Biochemist: What surface does this 75-residue minibinder cover on its target, a DUF3703 domain-containing protein from Sphingomonadales?

Target: MANDLRPAKIAKASSKVEDPVRTAYFLELREYRTARAIGEVAAAWRHLERAHILAQRRLWLHMGSHTRMFAFAFSRRDMREMSGQLLRLALVPFGALTGRLPVGNTGRARVSAFIPMPVPEDLRPFVLQDAS

Starting binder: DEDDEDEDEEDEDIDEEIMEELVLQFVFVVLAFYAVYIPPSDGGDDDPNAILRRDLAIAFRLLAEFLERRRRRRQ

The predicted pose of the binder on its target:
């Protein structure tokens, strides 16, 4: 059962070369954990925001970025950010369903969930590749 | 290759329709909760939840538009 993928289906699974995007996403999360551990709050948020931008077209990575934003906001007792992250978690599947994903949005509660934002230069290759 | 997948596509279409219903109901419930918990501003000066209120209004509008388009596709 485990090896019943036909070559064409394997090619389709292999064409999910979101490995670069997924790899970049988890690298940002590692940097987030490092920044959090040394108390660099602004850097921690920056890495979560970058992870969110990378993850927008990937349902589960997208949910994971918001879940981590919620957890970090909780550890910092930031009630406004927590409330916004809960709404954003509900909006993730809706955005995936409707295809209305505001590219480049940082995912923070202090910005609208519906506004596209400039994608950081170093993230553009990943975002453009994923849009194909 | 593609011919062998027609029956699976019908089953996937049904599952996607059920998933759409679940997502839409979930989104509606969450939006309704927020509408009750964070009521519209009554013309107050500063609204610390201004972005949240605006996003909530946008989300309800987009949901209504999506439901209307979905209803028309089913006719």

Structural biologist: Its two helices cover a largely hydrophobic helical stretch of the target, including Leu87, Ala90, Phe94 and Leu97, and a loop from Arg110 to Phe114. All structures and binding effects here are computed rather than measured.

Biochemist: Binder Leu52, in the second helix, touches target Leu87. Should we expect Leu52Met to improve binding?

Structural biologist: Yes, improvement is predicted, and this candidate becomes the current lead. Methionine keeps that contact and adds target Ser83 and Gly84, probably because its flexible chain reaches farther.

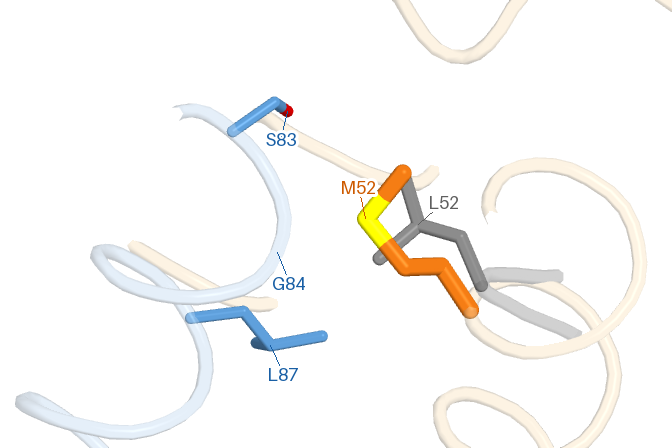
Leu52Met beside target Ser83, Gly84 and Leu87, with the old side chain gray, the new one orange and target residues blue. Throughout, dashed lines are the polar contacts of just the one model drawn; the text counts only contacts that most of the models share.

Biochemist: Farther along, Leu62 meets target Phe94, Arg100 and Phe114. Would Leu62Ile be preferred over the current lead?

Structural biologist: Yes, it is predicted to bind better and is kept. Isoleucine adds target Thr98, although binder Leu24 loses touch with target Phe94. Branching nearer the backbone may fit this spot better.

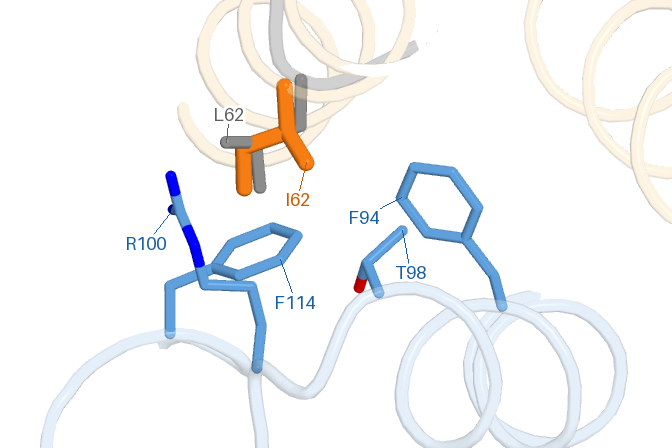
Leu62Ile among target Phe94, Thr98, Arg100 and Phe114.

Biochemist: Met52 now lies against target Ser83, Gly84 and Leu87. Should Met52Asp go into affinity maturation?

Structural biologist: No, it seems to undermine predicted binding, so methionine stays. Aspartate trades those contacts for a salt bridge with target Arg80, while binder Asp47 loses its own bridge to that arginine. The new charge pair apparently cannot repay the lost packing.

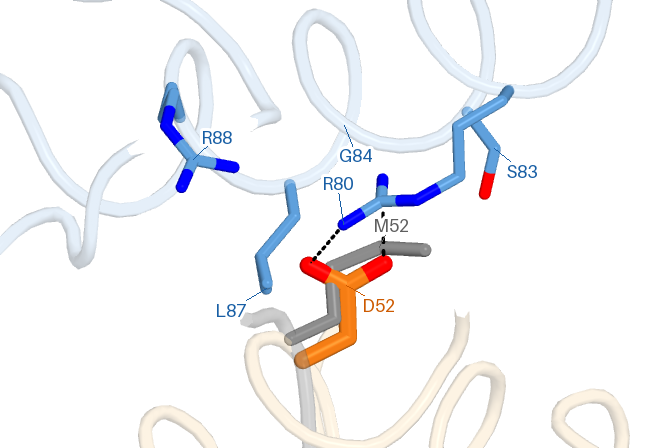
Met52Asp near target Arg80, Ser83, Gly84 and Leu87.

Biochemist: In the first helix, Gln25 has no lasting target contact and Val27 touches target Phe94. Does Gln25Glu with Val27Thr leave binding unchanged?

Structural biologist: No, computed binding goes up, and both carry forward. Glu25 stays unengaged and the similarly shaped Thr27 still meets Phe94, so the contacts explain neither the gain nor which mutation supplies it.

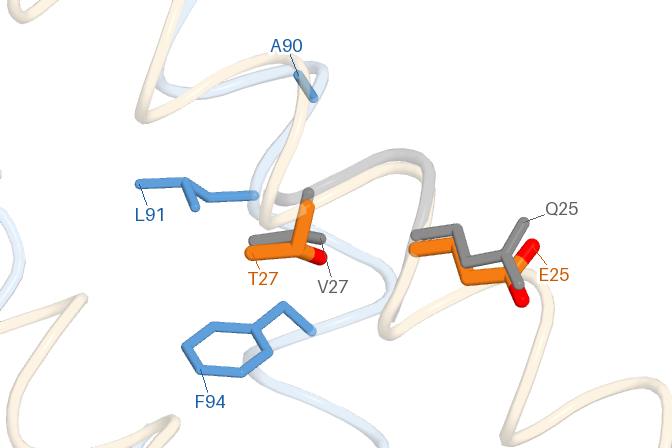
Val27Thr and Gln25Glu with target Ala90, Leu91 and Phe94.

Biochemist: Binder Tyr34 hydrogen-bonds to the backbone of target Ser83 and Leu87, and Ala59 touches target Phe114. Binder Asp42 and Glu65 form salt bridges with target Arg80 and Arg100, respectively. Would a candidate combining Tyr34Met, Asp42Ala, Ala59Ile and Glu65Trp bind better or worse?

Structural biologist: Far worse, by prediction, so the current lead stands. This binder cannot be placed reliably, leaving its contacts unknown. Losing the tyrosine hydroxyl, removing two acids or crowding position 59 could each contribute.

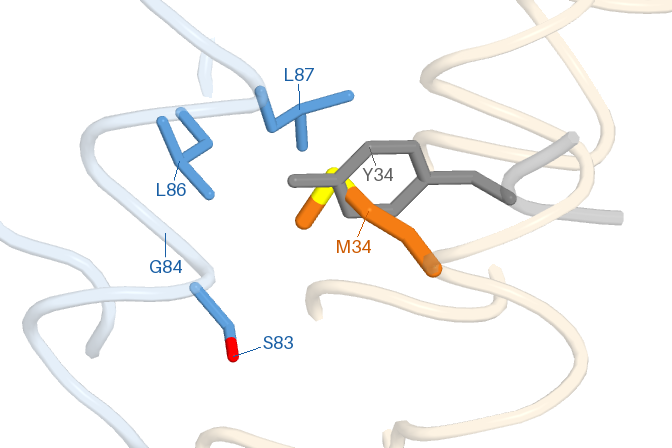
Tyr34Met beside target Ser83, Gly84, Leu86 and Leu87.

Biochemist: In the binder's loop, Gly43 has no stable partner and Asp46 grazes target Arg110. In its second helix, Leu56 touches target Leu87 and Leu63 target Phe94. Should we expect improvement from Gly43Asp, Asp46His, Leu56Val and Leu63Arg together?

Structural biologist: Yes, improvement is expected, and all four join the current lead. Asp43 remains free, His46 grazes Arg110, Val56 only brushes Leu87, and Arg63 still rests on Phe94. These contacts do not account for the gain, and no single mutation can be credited.

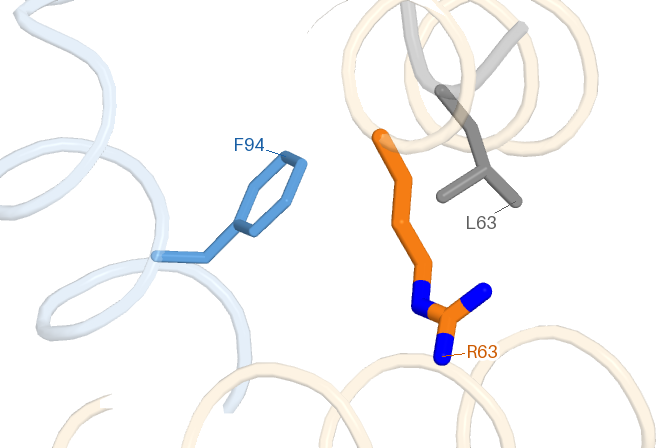
Leu63Arg beside target Phe94.

Biochemist: Pro48 starts the second helix, against target Arg80, Ala109 and Arg110. Would Pro48Val be preferred?

Structural biologist: No, neither version is predicted to bind better, so proline stays. Valine touches the same residues, suggesting either small nonpolar side chain serves.

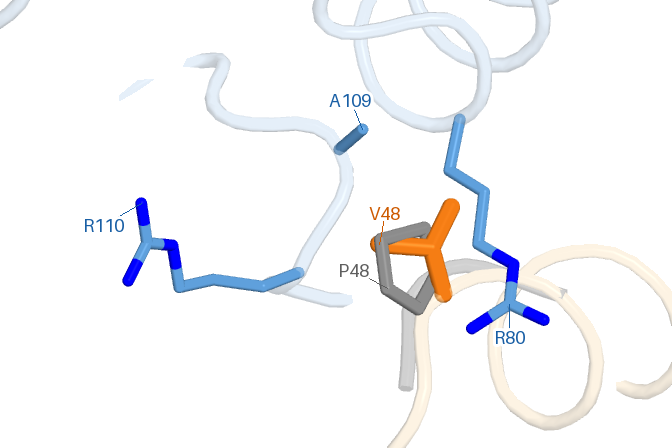
Pro48Val with target Arg80, Ala109 and Arg110.

Biochemist: Binder Glu20 touches target Leu97; Val23, target Pro93, Phe94 and Leu97; Thr27, target Phe94; and Ile51, target Arg110, Val111 and Ser112. Should Glu20Ala, Val23Asp, Thr27Val and Ile51Thr go into maturation together?

Structural biologist: No, predicted binding falls sharply, and the set is dropped. The binder shifts: positions 20 and 23 disengage, Val27 only grazes target Ala90, Thr51 retains just Ser112, and Ala59 leaves target Phe114. Placing aspartate against a hydrophobic patch is a plausible cause, though it is not isolated.

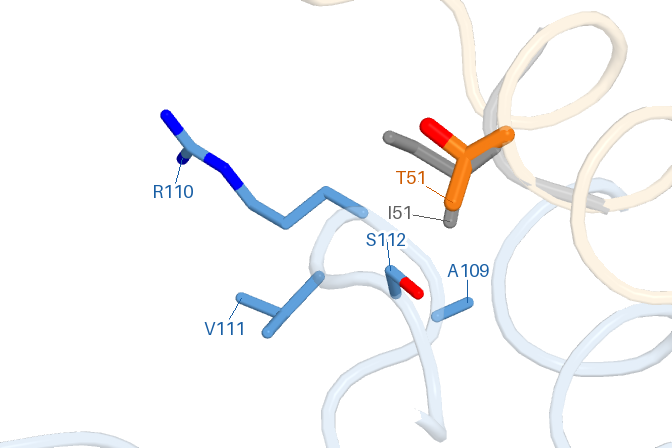
Ile51Thr beside target Ala109, Arg110, Val111 and Ser112.

Biochemist: Ile58, in the second helix, leans on target Phe114. Does Ile58Asp leave binding unchanged?

Structural biologist: Yes, essentially unchanged in the prediction, and isoleucine stays. Aspartate still touches Phe114, while binder Arg61 comes near the like-charged target Arg100. A hydrophobic side chain seems dispensable here.

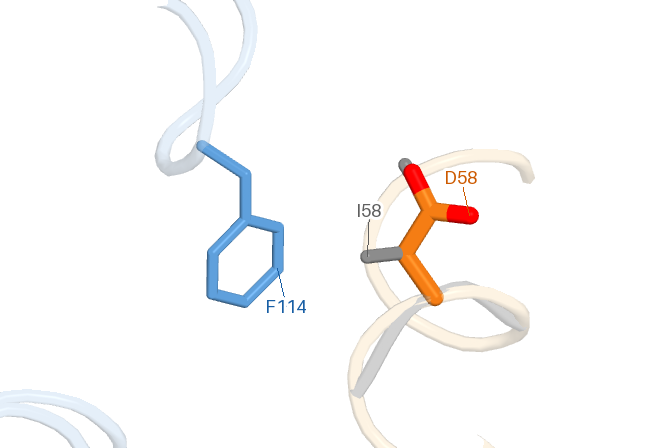
Ile58Asp beside target Phe114.

Biochemist: Tyr37, in the first helix, has no persistent target contact. Would Tyr37Phe bind better or worse?

Structural biologist: Neither; modelled binding is about the same, and the current lead remains. Phenylalanine is equally unengaged, so the hydroxyl probably adds little.

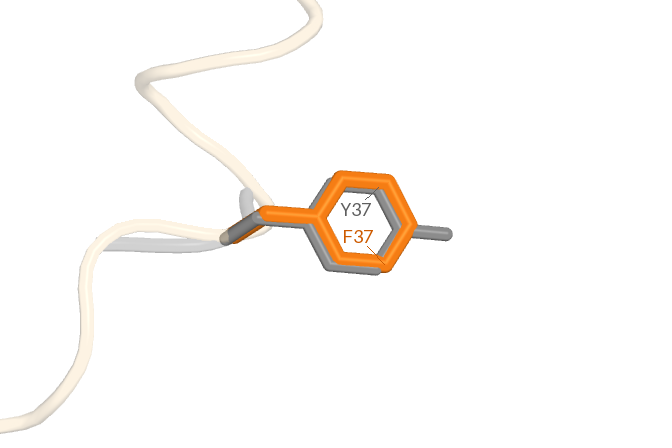
Tyr37Phe, with no target residue close enough to draw.

Biochemist: Back at Ile58, against target Phe114, should we expect Ile58Asn to improve things?

Structural biologist: No, expect no meaningful change, so it is not adopted. Asparagine keeps the contact, and binder Arg61 again approaches target Arg100. As with aspartate, the position appears to tolerate polarity.

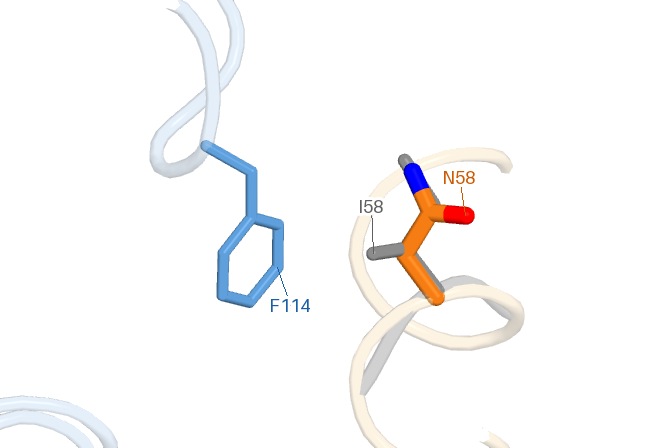
Ile58Asn beside target Phe114.

Biochemist: The binder's loop residue Asp47 pairs with target Arg80, and Pro48 touches target Arg80, Ala109 and Arg110. Would Asp47Pro with Pro48Val be preferred?

Structural biologist: No, predicted binding is comparable, and neither is kept. The salt bridge disappears, Val48 preserves proline's contacts, and binder His46 settles against Arg80. Either the bridge matters little or the histidine may compensate.

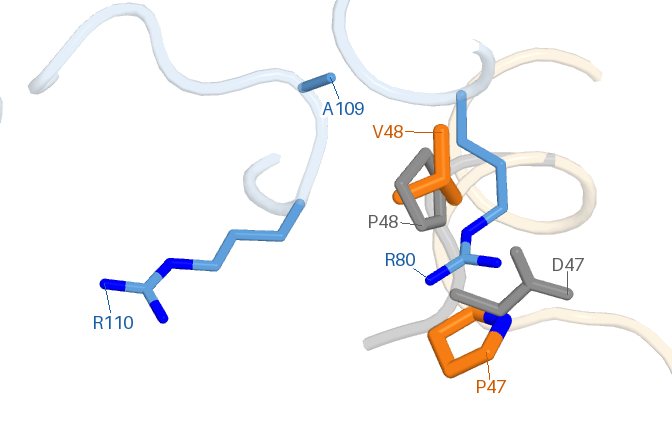
Pro48Val and Asp47Pro with target Arg80, Ala109 and Arg110.

Biochemist: Asp11, early in the first helix, has no regular target partner. Should Asp11Glu go into maturation?

Structural biologist: It is optional, since computed binding seems unaffected, and aspartate stays. Glutamate keeps the charge and finds no partner either, which likely explains the result.

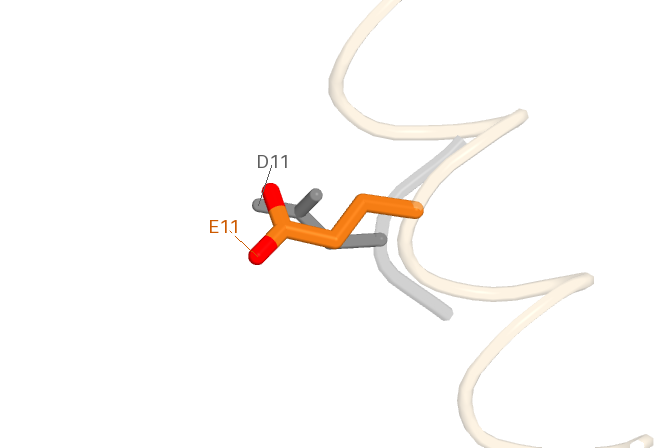
Asp11Glu, with no target residue near enough to show.

Biochemist: Glu21, in the same helix, also lacks a stable contact. Does Glu21Asp leave binding unchanged?

Structural biologist: Yes, about the same by prediction, and glutamate stays. The shorter acid is also unengaged, so length probably matters little here.

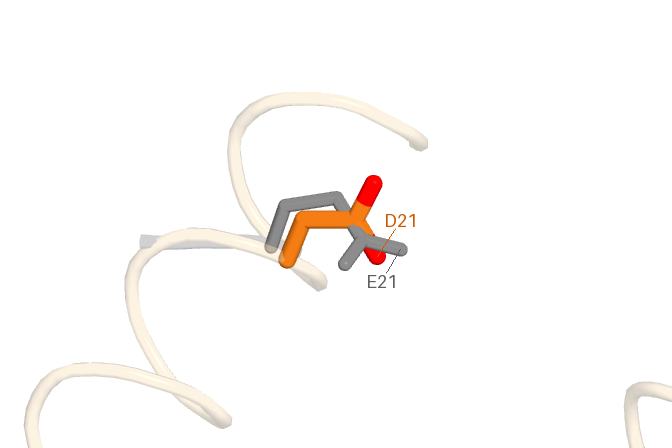
Glu21Asp, with no target residue within drawing range.

Biochemist: Binder Tyr34 hydrogen-bonds to the target backbone, Met52 touches target Ser83, Gly84 and Leu87, Arg54 has no lasting contact, and Arg63 meets target Phe94. With Tyr34His, Met52Phe, Arg54Glu and Arg63Asp, would binding be better or worse?

Structural biologist: Much worse in the prediction, so none carries forward. No dependable bound arrangement emerges. Histidine may miss tyrosine's hydrogen bonds, phenylalanine may be too bulky, or aspartate may suit Phe94 poorly, but the four effects cannot be separated.

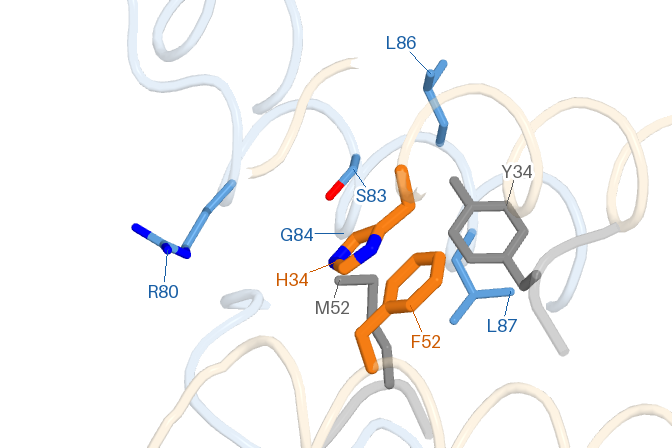
Met52Phe and Tyr34His near target Arg80, Ser83, Gly84 and Leu87.

Biochemist: Asp55, in the second helix, hydrogen-bonds to target Ser112 and the backbone of Ala113, and touches Phe114. Should we expect Asp55Leu to improve the binder?

Structural biologist: No, expect a large decline, so aspartate stays. The candidate has no trustworthy placement on the target. Leucine has a similar shape but its side chain cannot hydrogen-bond, suggesting those bonds anchor the binder to the target loop.

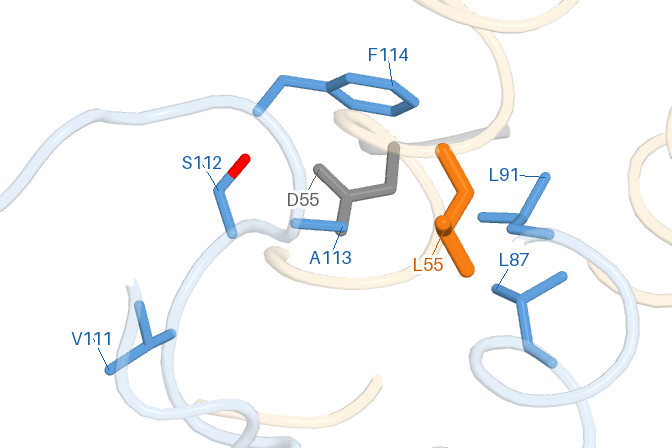
Asp55Leu laid onto the earlier design's pose, near target Ser112, Ala113 and Phe114.

Biochemist: Which candidate is best overall?

Structural biologist: The one carrying Gln25Glu, Val27Thr, Gly43Asp, Asp46His, Leu52Met, Leu56Val, Leu62Ile and Leu63Arg, which is predicted to bind far better than the start.

Final binder: DEDDEDEDEEDEDIDEEIMEELVLEFTFVVLAFYAVYIPPSDDGDHDPNAIMRRDVAIAFRIRAEFLERRRRRRQ

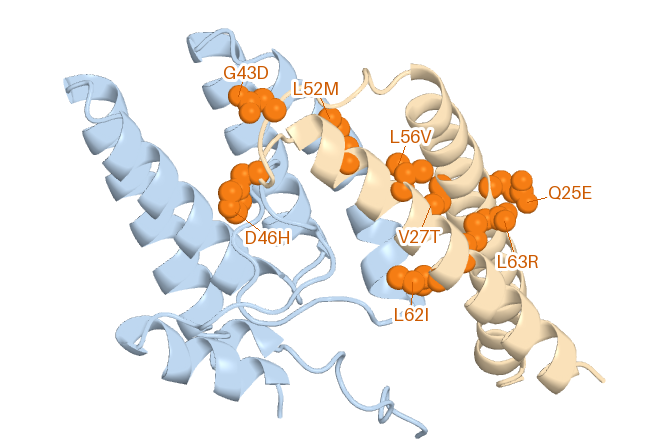
The whole final complex, with the target pale blue, the binder pale orange and side chains that differ from the start as orange spheres.

Biochemist: So what does this target want from a binder?

Structural biologist: The predictions favor nonpolar packing with well-placed hydrogen bonds. Single mutations support a hydrogen-bonding aspartate at binder position 55 facing target Ser112 and Ala113, flexible methionine at 52 against target Ser83, Gly84 and Leu87, and isoleucine at 62 against target Phe94, Thr98 and Phe114. Combined mutations suggest, less firmly, keeping binder Tyr34 for its bonds to the target backbone, Val23 and Ile51 for hydrophobic contact, and Ala59 small.

Binder position 58 accepts aspartate or asparagine and 48 accepts valine, while conservative swaps at 11, 21 and 37 change little. The predictions disfavor aspartate at 52, leucine at 55 and, tentatively, an acid at 23 facing the target's hydrophobic Pro93, Phe94 and Leu97.